Scientist: The target is a lipoyl-binding domain-containing protein. Its site is a partly hydrophobic stretch of strands, bordered by acidic helices and a loop.

Target sequence: MTVKYHVNGLWIEKKDDQIIIGLSEKGQDDAGDIMFANLMIDSDYLEAGDTLIGVEGAKAVTDFTTPFAGNVLAIHEAIEEDFDLLNSTDRADNWIVKLRPKDTSLFSQLLDKPFPSEDSVG

Starting minibinder: NYAWLAEGTRAERRAFYLRIRAALRAAYKEYMRYKREGKDPAKFRFYKRLSYILFNLFYEILKVQ

Predicted starting complex, target first:
Amino acid sequence: MTVKYHVNGLWIEKKDDQIIIGLSEKGQDDAGDIMFANLMIDSDYLEAGDTLIGVEGAKAVTDFTTPFAGNVLAIHEAIEEDFDLLNSTDRADNWIVKLRPKDTSLFSQLLDKPFPSEDSVG
Amino acid sequence: NYAWLAEGTRAERRAFYLRIRAALRAAYKEYMRYKREGKDPAKFRFYKRLSYILFNLFYEILKVQ
Repeated sequence: MTVKYHVNGLWIEKKDDQIIIGLSEKGQDDAGDIMFANLMIDSDYLEAGDTLIGVEGAKAVTDFTTPFAGNVLAIHEAIEEDFDLLNSTDRADNWIVKLRPKDTSLFSQLLDKPFPSEDSVG
Repeated sequence: NYAWLAEGTRAERRAFYLRIRAALRAAYKEYMRYKREGKDPAKFRFYKRLSYILFNLFYEILKVQ
């Protein structure tokens, strides 16, 4: 079970043939204290670049898109009732979607830390 | 196409931003009401889609600032 990070502010956990995508520390820092969110997953299948969730935080309004295409297995609908789940540091609270990905080859290219190094940000 | 969002004075653009944020909150409130009640699938779908449209507009307004 391995957790890696996308530079756009998401954590991704790979387990068997599934991935879980959630809001990373970088995503939380970019948005600031989150006051509103809009889950935008409206299909059983996602393409890479499809919007998962839009977020209004104290610092910014941000949308988060999936880096992986795949079948939607689960959506964290509890976020719709309680936006504060996205402010939690617990991945059990701040996960967004579970996918069965079409291709996981991108996973090895993800970051090992939630924030990119200054050199890789460029 | 969001090019028209840069039109108008700063005051006009801020007034529009505030109106869109308020509309988004209202649409989301209706979305959640129809979701919880479960009695009108057409209204549920309408407000769900409206909240997506308004959030995307809200996001785009800030990008041209």

Colleague: The binder covers that site with two helices. All structures and binding changes here are computed, not measured.

Scientist: In binder helix 2, K48 forms a salt bridge with target D42. What would you expect from K48F?

Colleague: Probably much weaker binding. No reliable pose emerges, plausibly because phenylalanine cannot pair with the loop's negative charge.

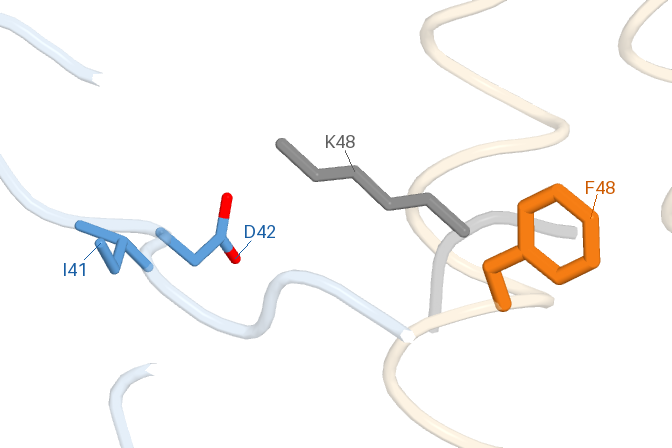
K48F overlaid on the earlier pose near target I41 and D42, with the old side chain gray, the new orange and target residues blue. These views use one predicted model apiece and draw its polar contacts as dashes; some don't hold up in repeat predictions, and the text doesn't count them.

Scientist: Binder Y52 touches target L39, M40 and D42, hydrogen-bonding to L39's backbone. Is Y52I deleterious?

Colleague: Yes, severely, in the prediction. Placement becomes uncertain; this design may depend on that hydrogen bond.

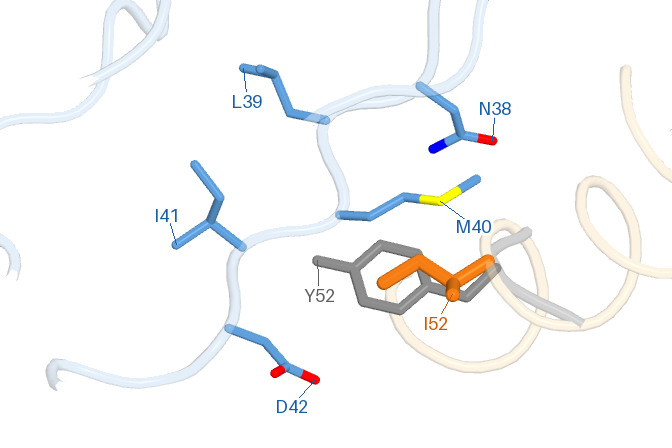
Y52I beside target L39, M40 and D42.

Scientist: Binder Y31 and S51 hydrogen-bond to target E80 and N38, respectively. Does Y31L/S51T weaken or strengthen association?

Colleague: It should weaken it greatly, with no dependable pose. Leucine lacks tyrosine's hydroxyl, but either swap could be responsible.

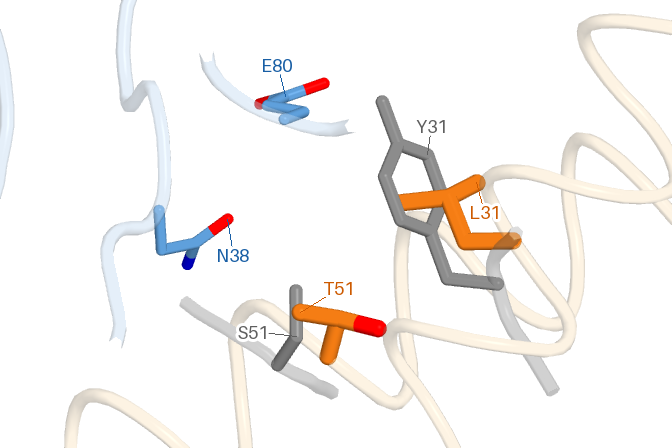
Y31L/S51T with target N38 and E80.

Scientist: In helix 1, Y28 rests against target F36, N38 and F83 and hydrogen-bonds to E80's backbone. Should I expect a boost from Y28F/Y52I, which also changes the loop-facing tyrosine?

Colleague: No, expect a steep decline and an unsettled pose. Y52I did that alone, so Y28F cannot be judged here.

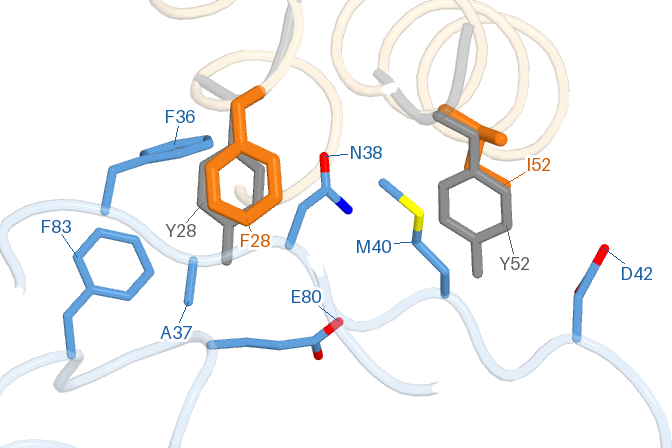
Y28F/Y52I overlaid on the earlier pose near target F36, M40 and E80.

Scientist: Binder L24 touches target F36, and binder L62 touches target V61. What does L24K/L62Q do to affinity?

Colleague: It lowers predicted affinity. Q62 keeps its contact, while K24 pairs with target E56 and binder R21 loses that salt bridge. The lysine may merely compete for an occupied partner.

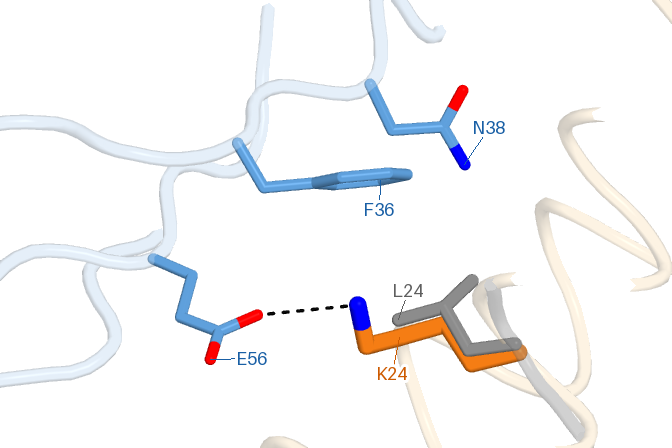
L24K near target F36 and E56.

Scientist: What would you expect from L62S alone, at that contact with target V61 near the end of helix 2?

Colleague: Probably much stronger binding, and this becomes the working design. Serine still touches V61, while binder F55 loses target F36. Those contacts don't explain the gain.

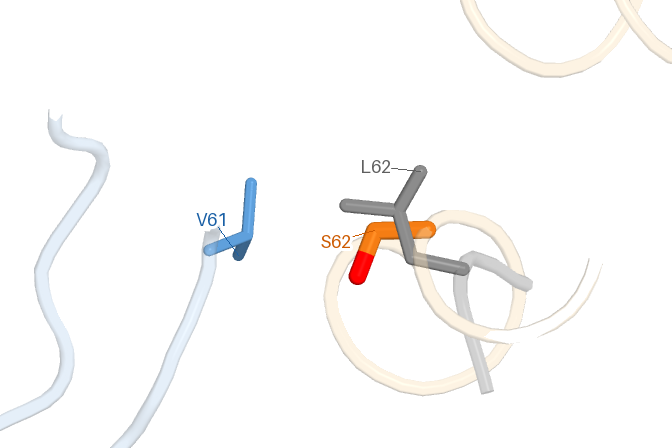
L62S beside target V61.

Scientist: Binder Y31 bonds to target E80, while Y52 now lies against the target loop without its backbone hydrogen bond. Is Y31K/Y52I deleterious?

Colleague: No, it is predicted to help, and both swaps are kept. K31 forms a salt bridge with E80, I52 touches target M40, and binder K48 gains a bond to target I41's backbone. These new interactions may offset the smaller side chain, or tyrosine may matter less once its hydrogen bond is gone.

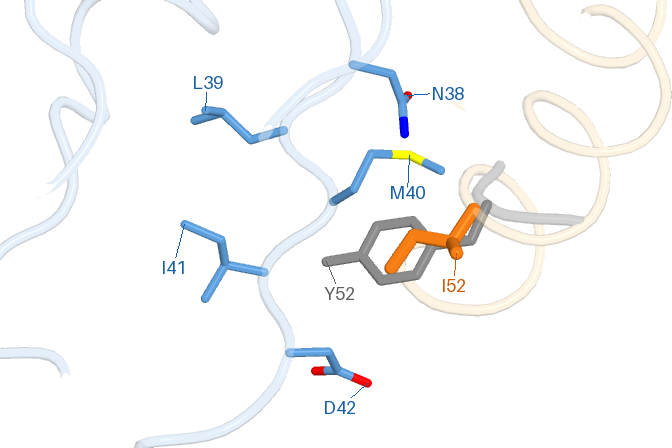
Y52I near target M40, I41 and D42.

Scientist: Binder L24 and Y28 both cover target F36. Does L24D/Y28G weaken or strengthen association?

Colleague: It greatly weakens the modelled association. D24 hydrogen-bonds to target N38, but G28 makes no lasting contact. Uncovering the aromatic patch probably costs, and glycine may also loosen the helix.

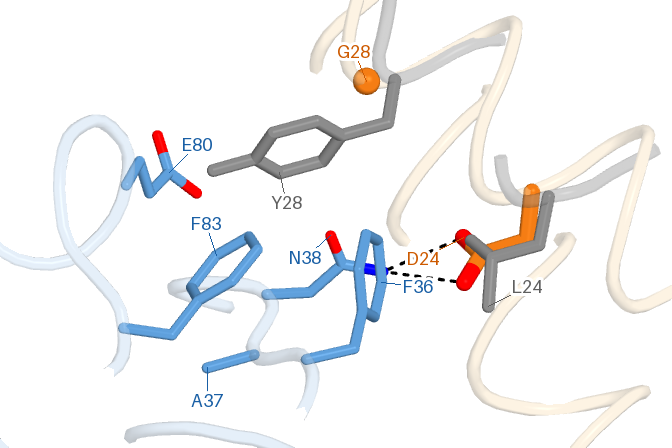
L24D/Y28G with target F36, N38 and F83.

Scientist: Should I expect a boost from Y28F alone, removing the hydroxyl that bonds to target E80's backbone?

Colleague: No, expect little change, and it isn't adopted. The ring still meets target F36, E80 and F83, suggesting that packing matters more than the hydroxyl.

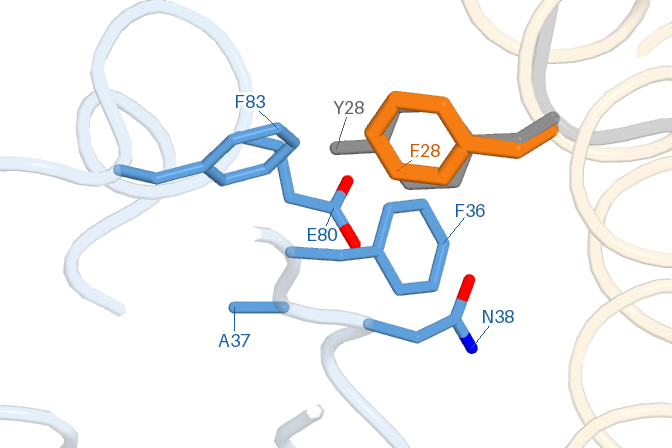
Y28F against target F36, E80 and F83.

Scientist: Binder K31 pairs with target E80, M32 touches target E80 and E81, and K35 pairs with target E77 and E80. What does K31L/M32I/K35N do to affinity?

Colleague: Predicted affinity falls sharply, with no trustworthy pose. Removing two positive charges opposite an acidic helix is a likely cause, though M32I may contribute.

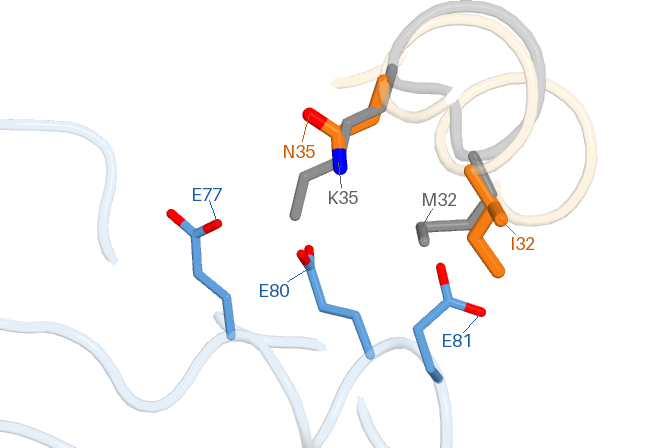
M32I/K35N overlaid on the earlier pose near target E77, E80 and E81.

Scientist: Binder R25 forms a salt bridge to target E56, K35 to target E77 and E80, and K48 to target D42. What would you expect from R25W/K35A/K48E?

Colleague: Probably far weaker binding. The binder finds no clear placement. Three positive charges disappear together, and the new glutamate may repel D42.

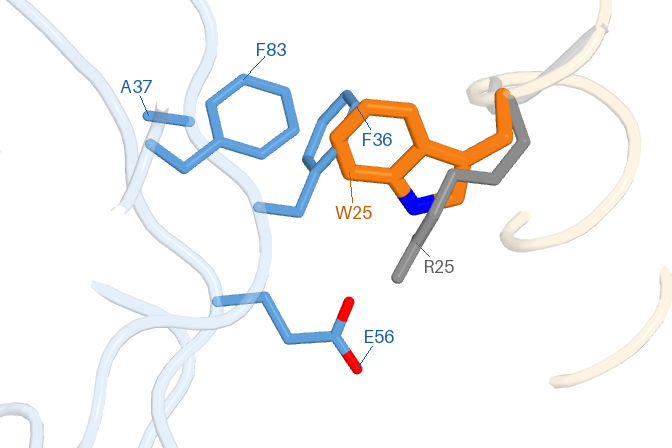
R25W overlaid on the earlier pose near target F36 and E56.

Scientist: L24F/K35R enlarges the residue touching target F36 and keeps the charge facing target E77 and E80. Is it deleterious?

Colleague: Yes, by prediction. Yet F24 adds contact with target N38, and R35 retains both salt bridges, so the contacts leave the decline unexplained.

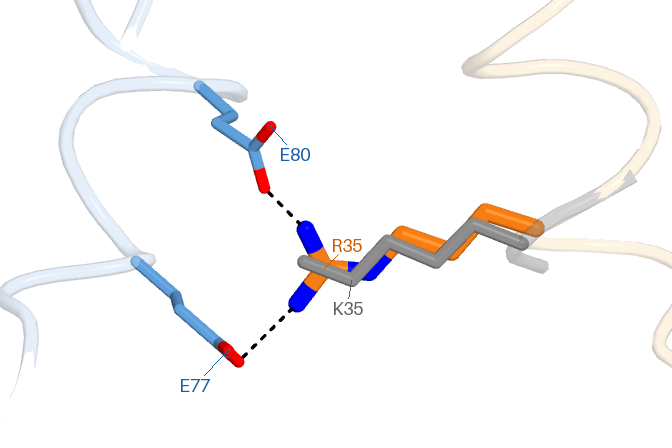
K35R with target E77 and E80.

Scientist: Binder R10 has no stable target contact, Y28 sits on the aromatic patch, and Y59 lies along target V61, T62 and D63. Does R10K/Y28H/Y59F weaken or strengthen association?

Colleague: Neither, as computed, so the working design stands. K10 stays off the interface, H28 keeps the bond to target E80's backbone, and F59 keeps its neighbours. Positions 28 and 59 both seem to accept other rings.

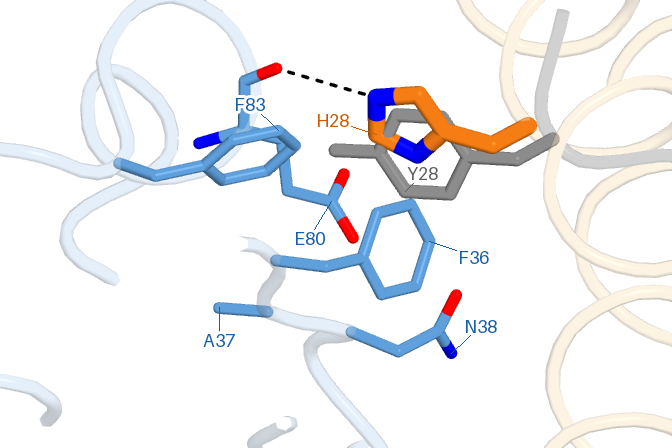
Y28H among target F36, E80 and F83.

Scientist: Binder R25 and R36 pair with target E56 and E81, respectively, while S51 grazes target N38. Should R25Y/R36N/S51H boost binding?

Colleague: No, expect a large decline and no convincing pose. Losing both arginines probably hurts, and histidine may crowd the space serine fits.

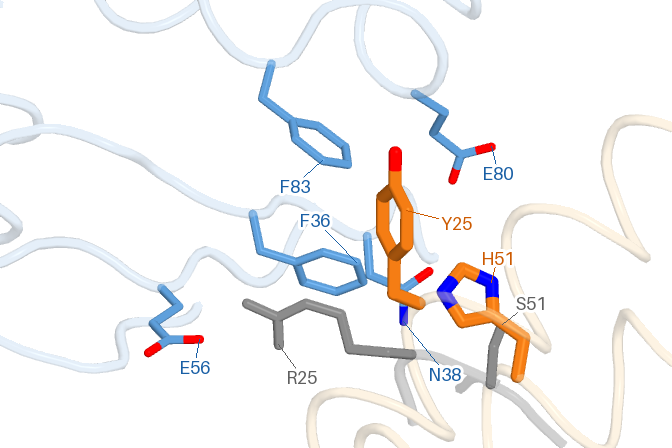
R25Y/S51H near target F36, N38 and E56.

Scientist: Binder R25 also leans on target F36, and F55 spans target N38, M40, G54, V55 and V61. What does R25W/F55N do to affinity?

Colleague: It lowers computed affinity greatly. W25 keeps F36 but loses the bridge to target E56. N55 hydrogen-bonds to target N38 and D63 but covers less of the strands, probably a poor exchange for hydrophobic packing.

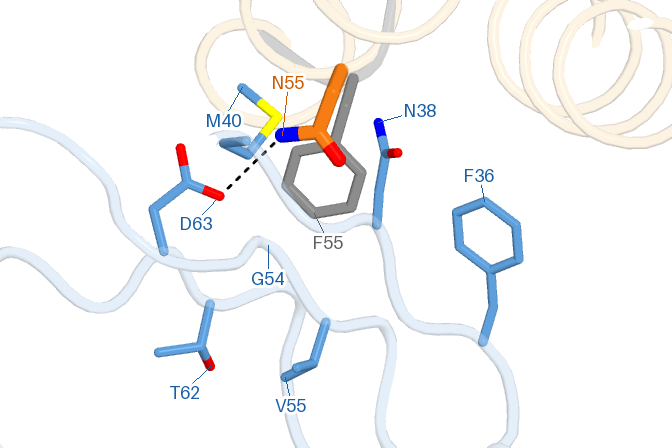
F55N with target N38, M40, V55 and D63.

Scientist: Binder K48 holds target D42 and I41's backbone. What would you expect from K48I?

Colleague: Probably much weaker binding. Isoleucine only brushes D42. Together with K48F, this suggests the loop needs a charged hydrogen-bond donor here.

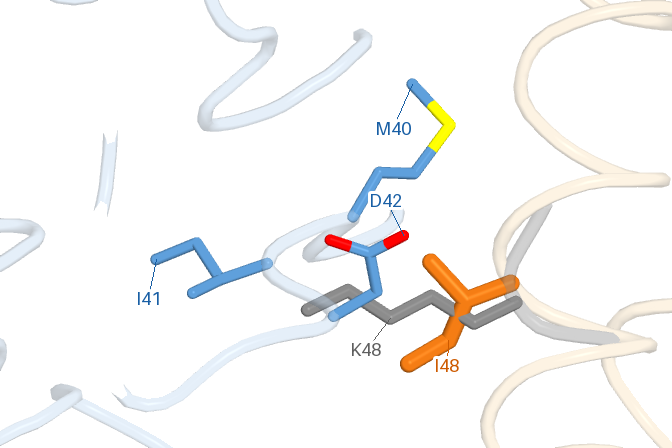
K48I near target I41 and D42, with the earlier binder overlaid on the new pose.

Scientist: Binder L24 contacts target F36, and binder R36 pairs with target E81. Is L24I/R36N deleterious?

Colleague: Yes, predicted binding drops. I24 preserves its contact, but N36 hardly reaches E81. The lost salt bridge is the likelier cause, although neither swap is isolated.

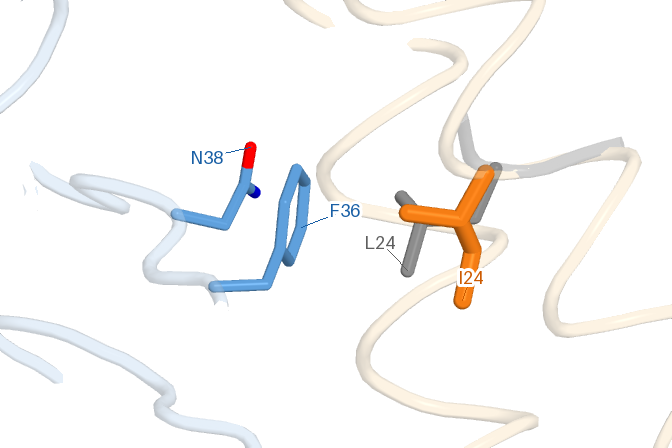
L24I beside target F36 and N38.

Scientist: Binder F16 and I61 make no persistent target contact, while Y28 occupies the aromatic patch. Does F16R/Y28F/I61S weaken or strengthen association?

Colleague: It strengthens the predicted association, and all three swaps are kept. F28 meets target F36, N38, E80 and F83, while R16 and S61 stay off the interface. Since Y28F alone was neutral, the other swaps probably contribute, though the contacts don't show how.

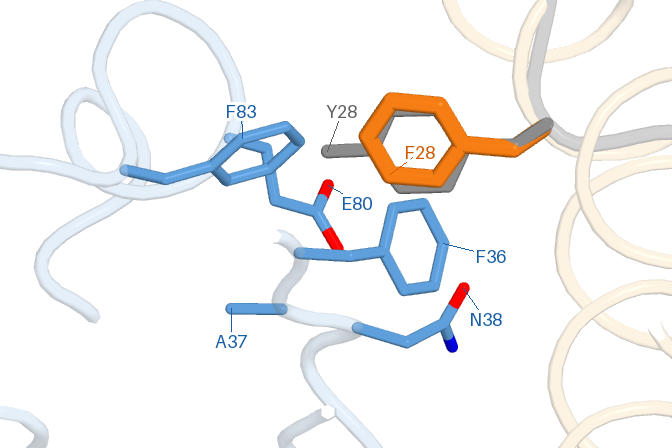
Y28F with target F36, N38, E80 and F83.

Scientist: In helix 2, N56 just skims target M40. Should I expect N56V to boost binding?

Colleague: No, expect no real change, and it isn't adopted. Valine also scarcely reaches M40, so it probably adds little packing.

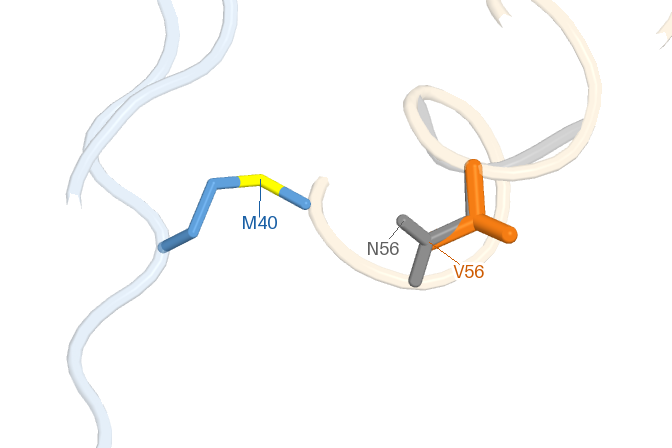
N56V near target M40.

Scientist: Which design comes out best overall?

Colleague: The one carrying F16R/Y28F/Y31K/Y52I/I61S/L62S. Its interface is confidently modelled, and it is predicted to bind far better than the start.

Final sequence: NYAWLAEGTRAERRARYLRIRAALRAAFKEKMRYKREGKDPAKFRFYKRLSIILFNLFYESSKVQ

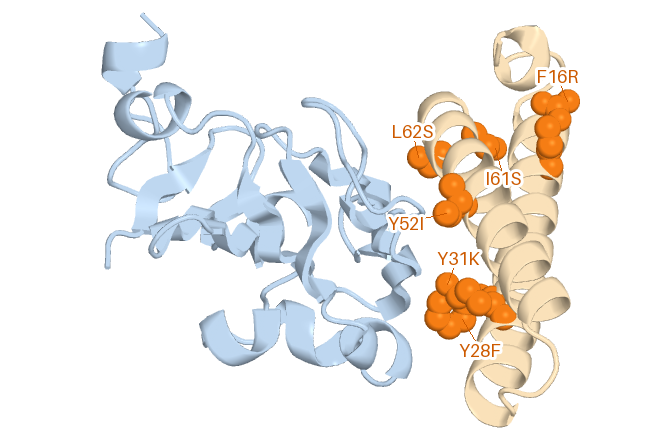
The final complex, with the target pale blue, the binder pale orange and side chains that differ from the start as orange spheres.

Scientist: What does this target want from a binder?

Colleague: The predictions favor a hydrophobic centre ringed by positive charge. In the centre, binder L24 and a ring at 28 cover target F36, with that ring also reaching target F83. Binder F55, F58 and Y59 lie over the strands around target V61, although F58 is never varied.

Around them, binder R21 and R25 pair with target E56, and binder K31, K35 and R36 with target E80, E77 and E81, respectively. Binder K48 and R49 hold target D42, with K48 the charge best supported by single swaps. The predictions also prefer serine to leucine at binder position 62, while isoleucine at 52 is accepted only in the variants that also carry K31 and S62.

They argue against stripping those positive charges or trading the central hydrophobic residues for glycine or acidic and amide side chains. Nor do they reliably reward added bulk, even when it brings another contact.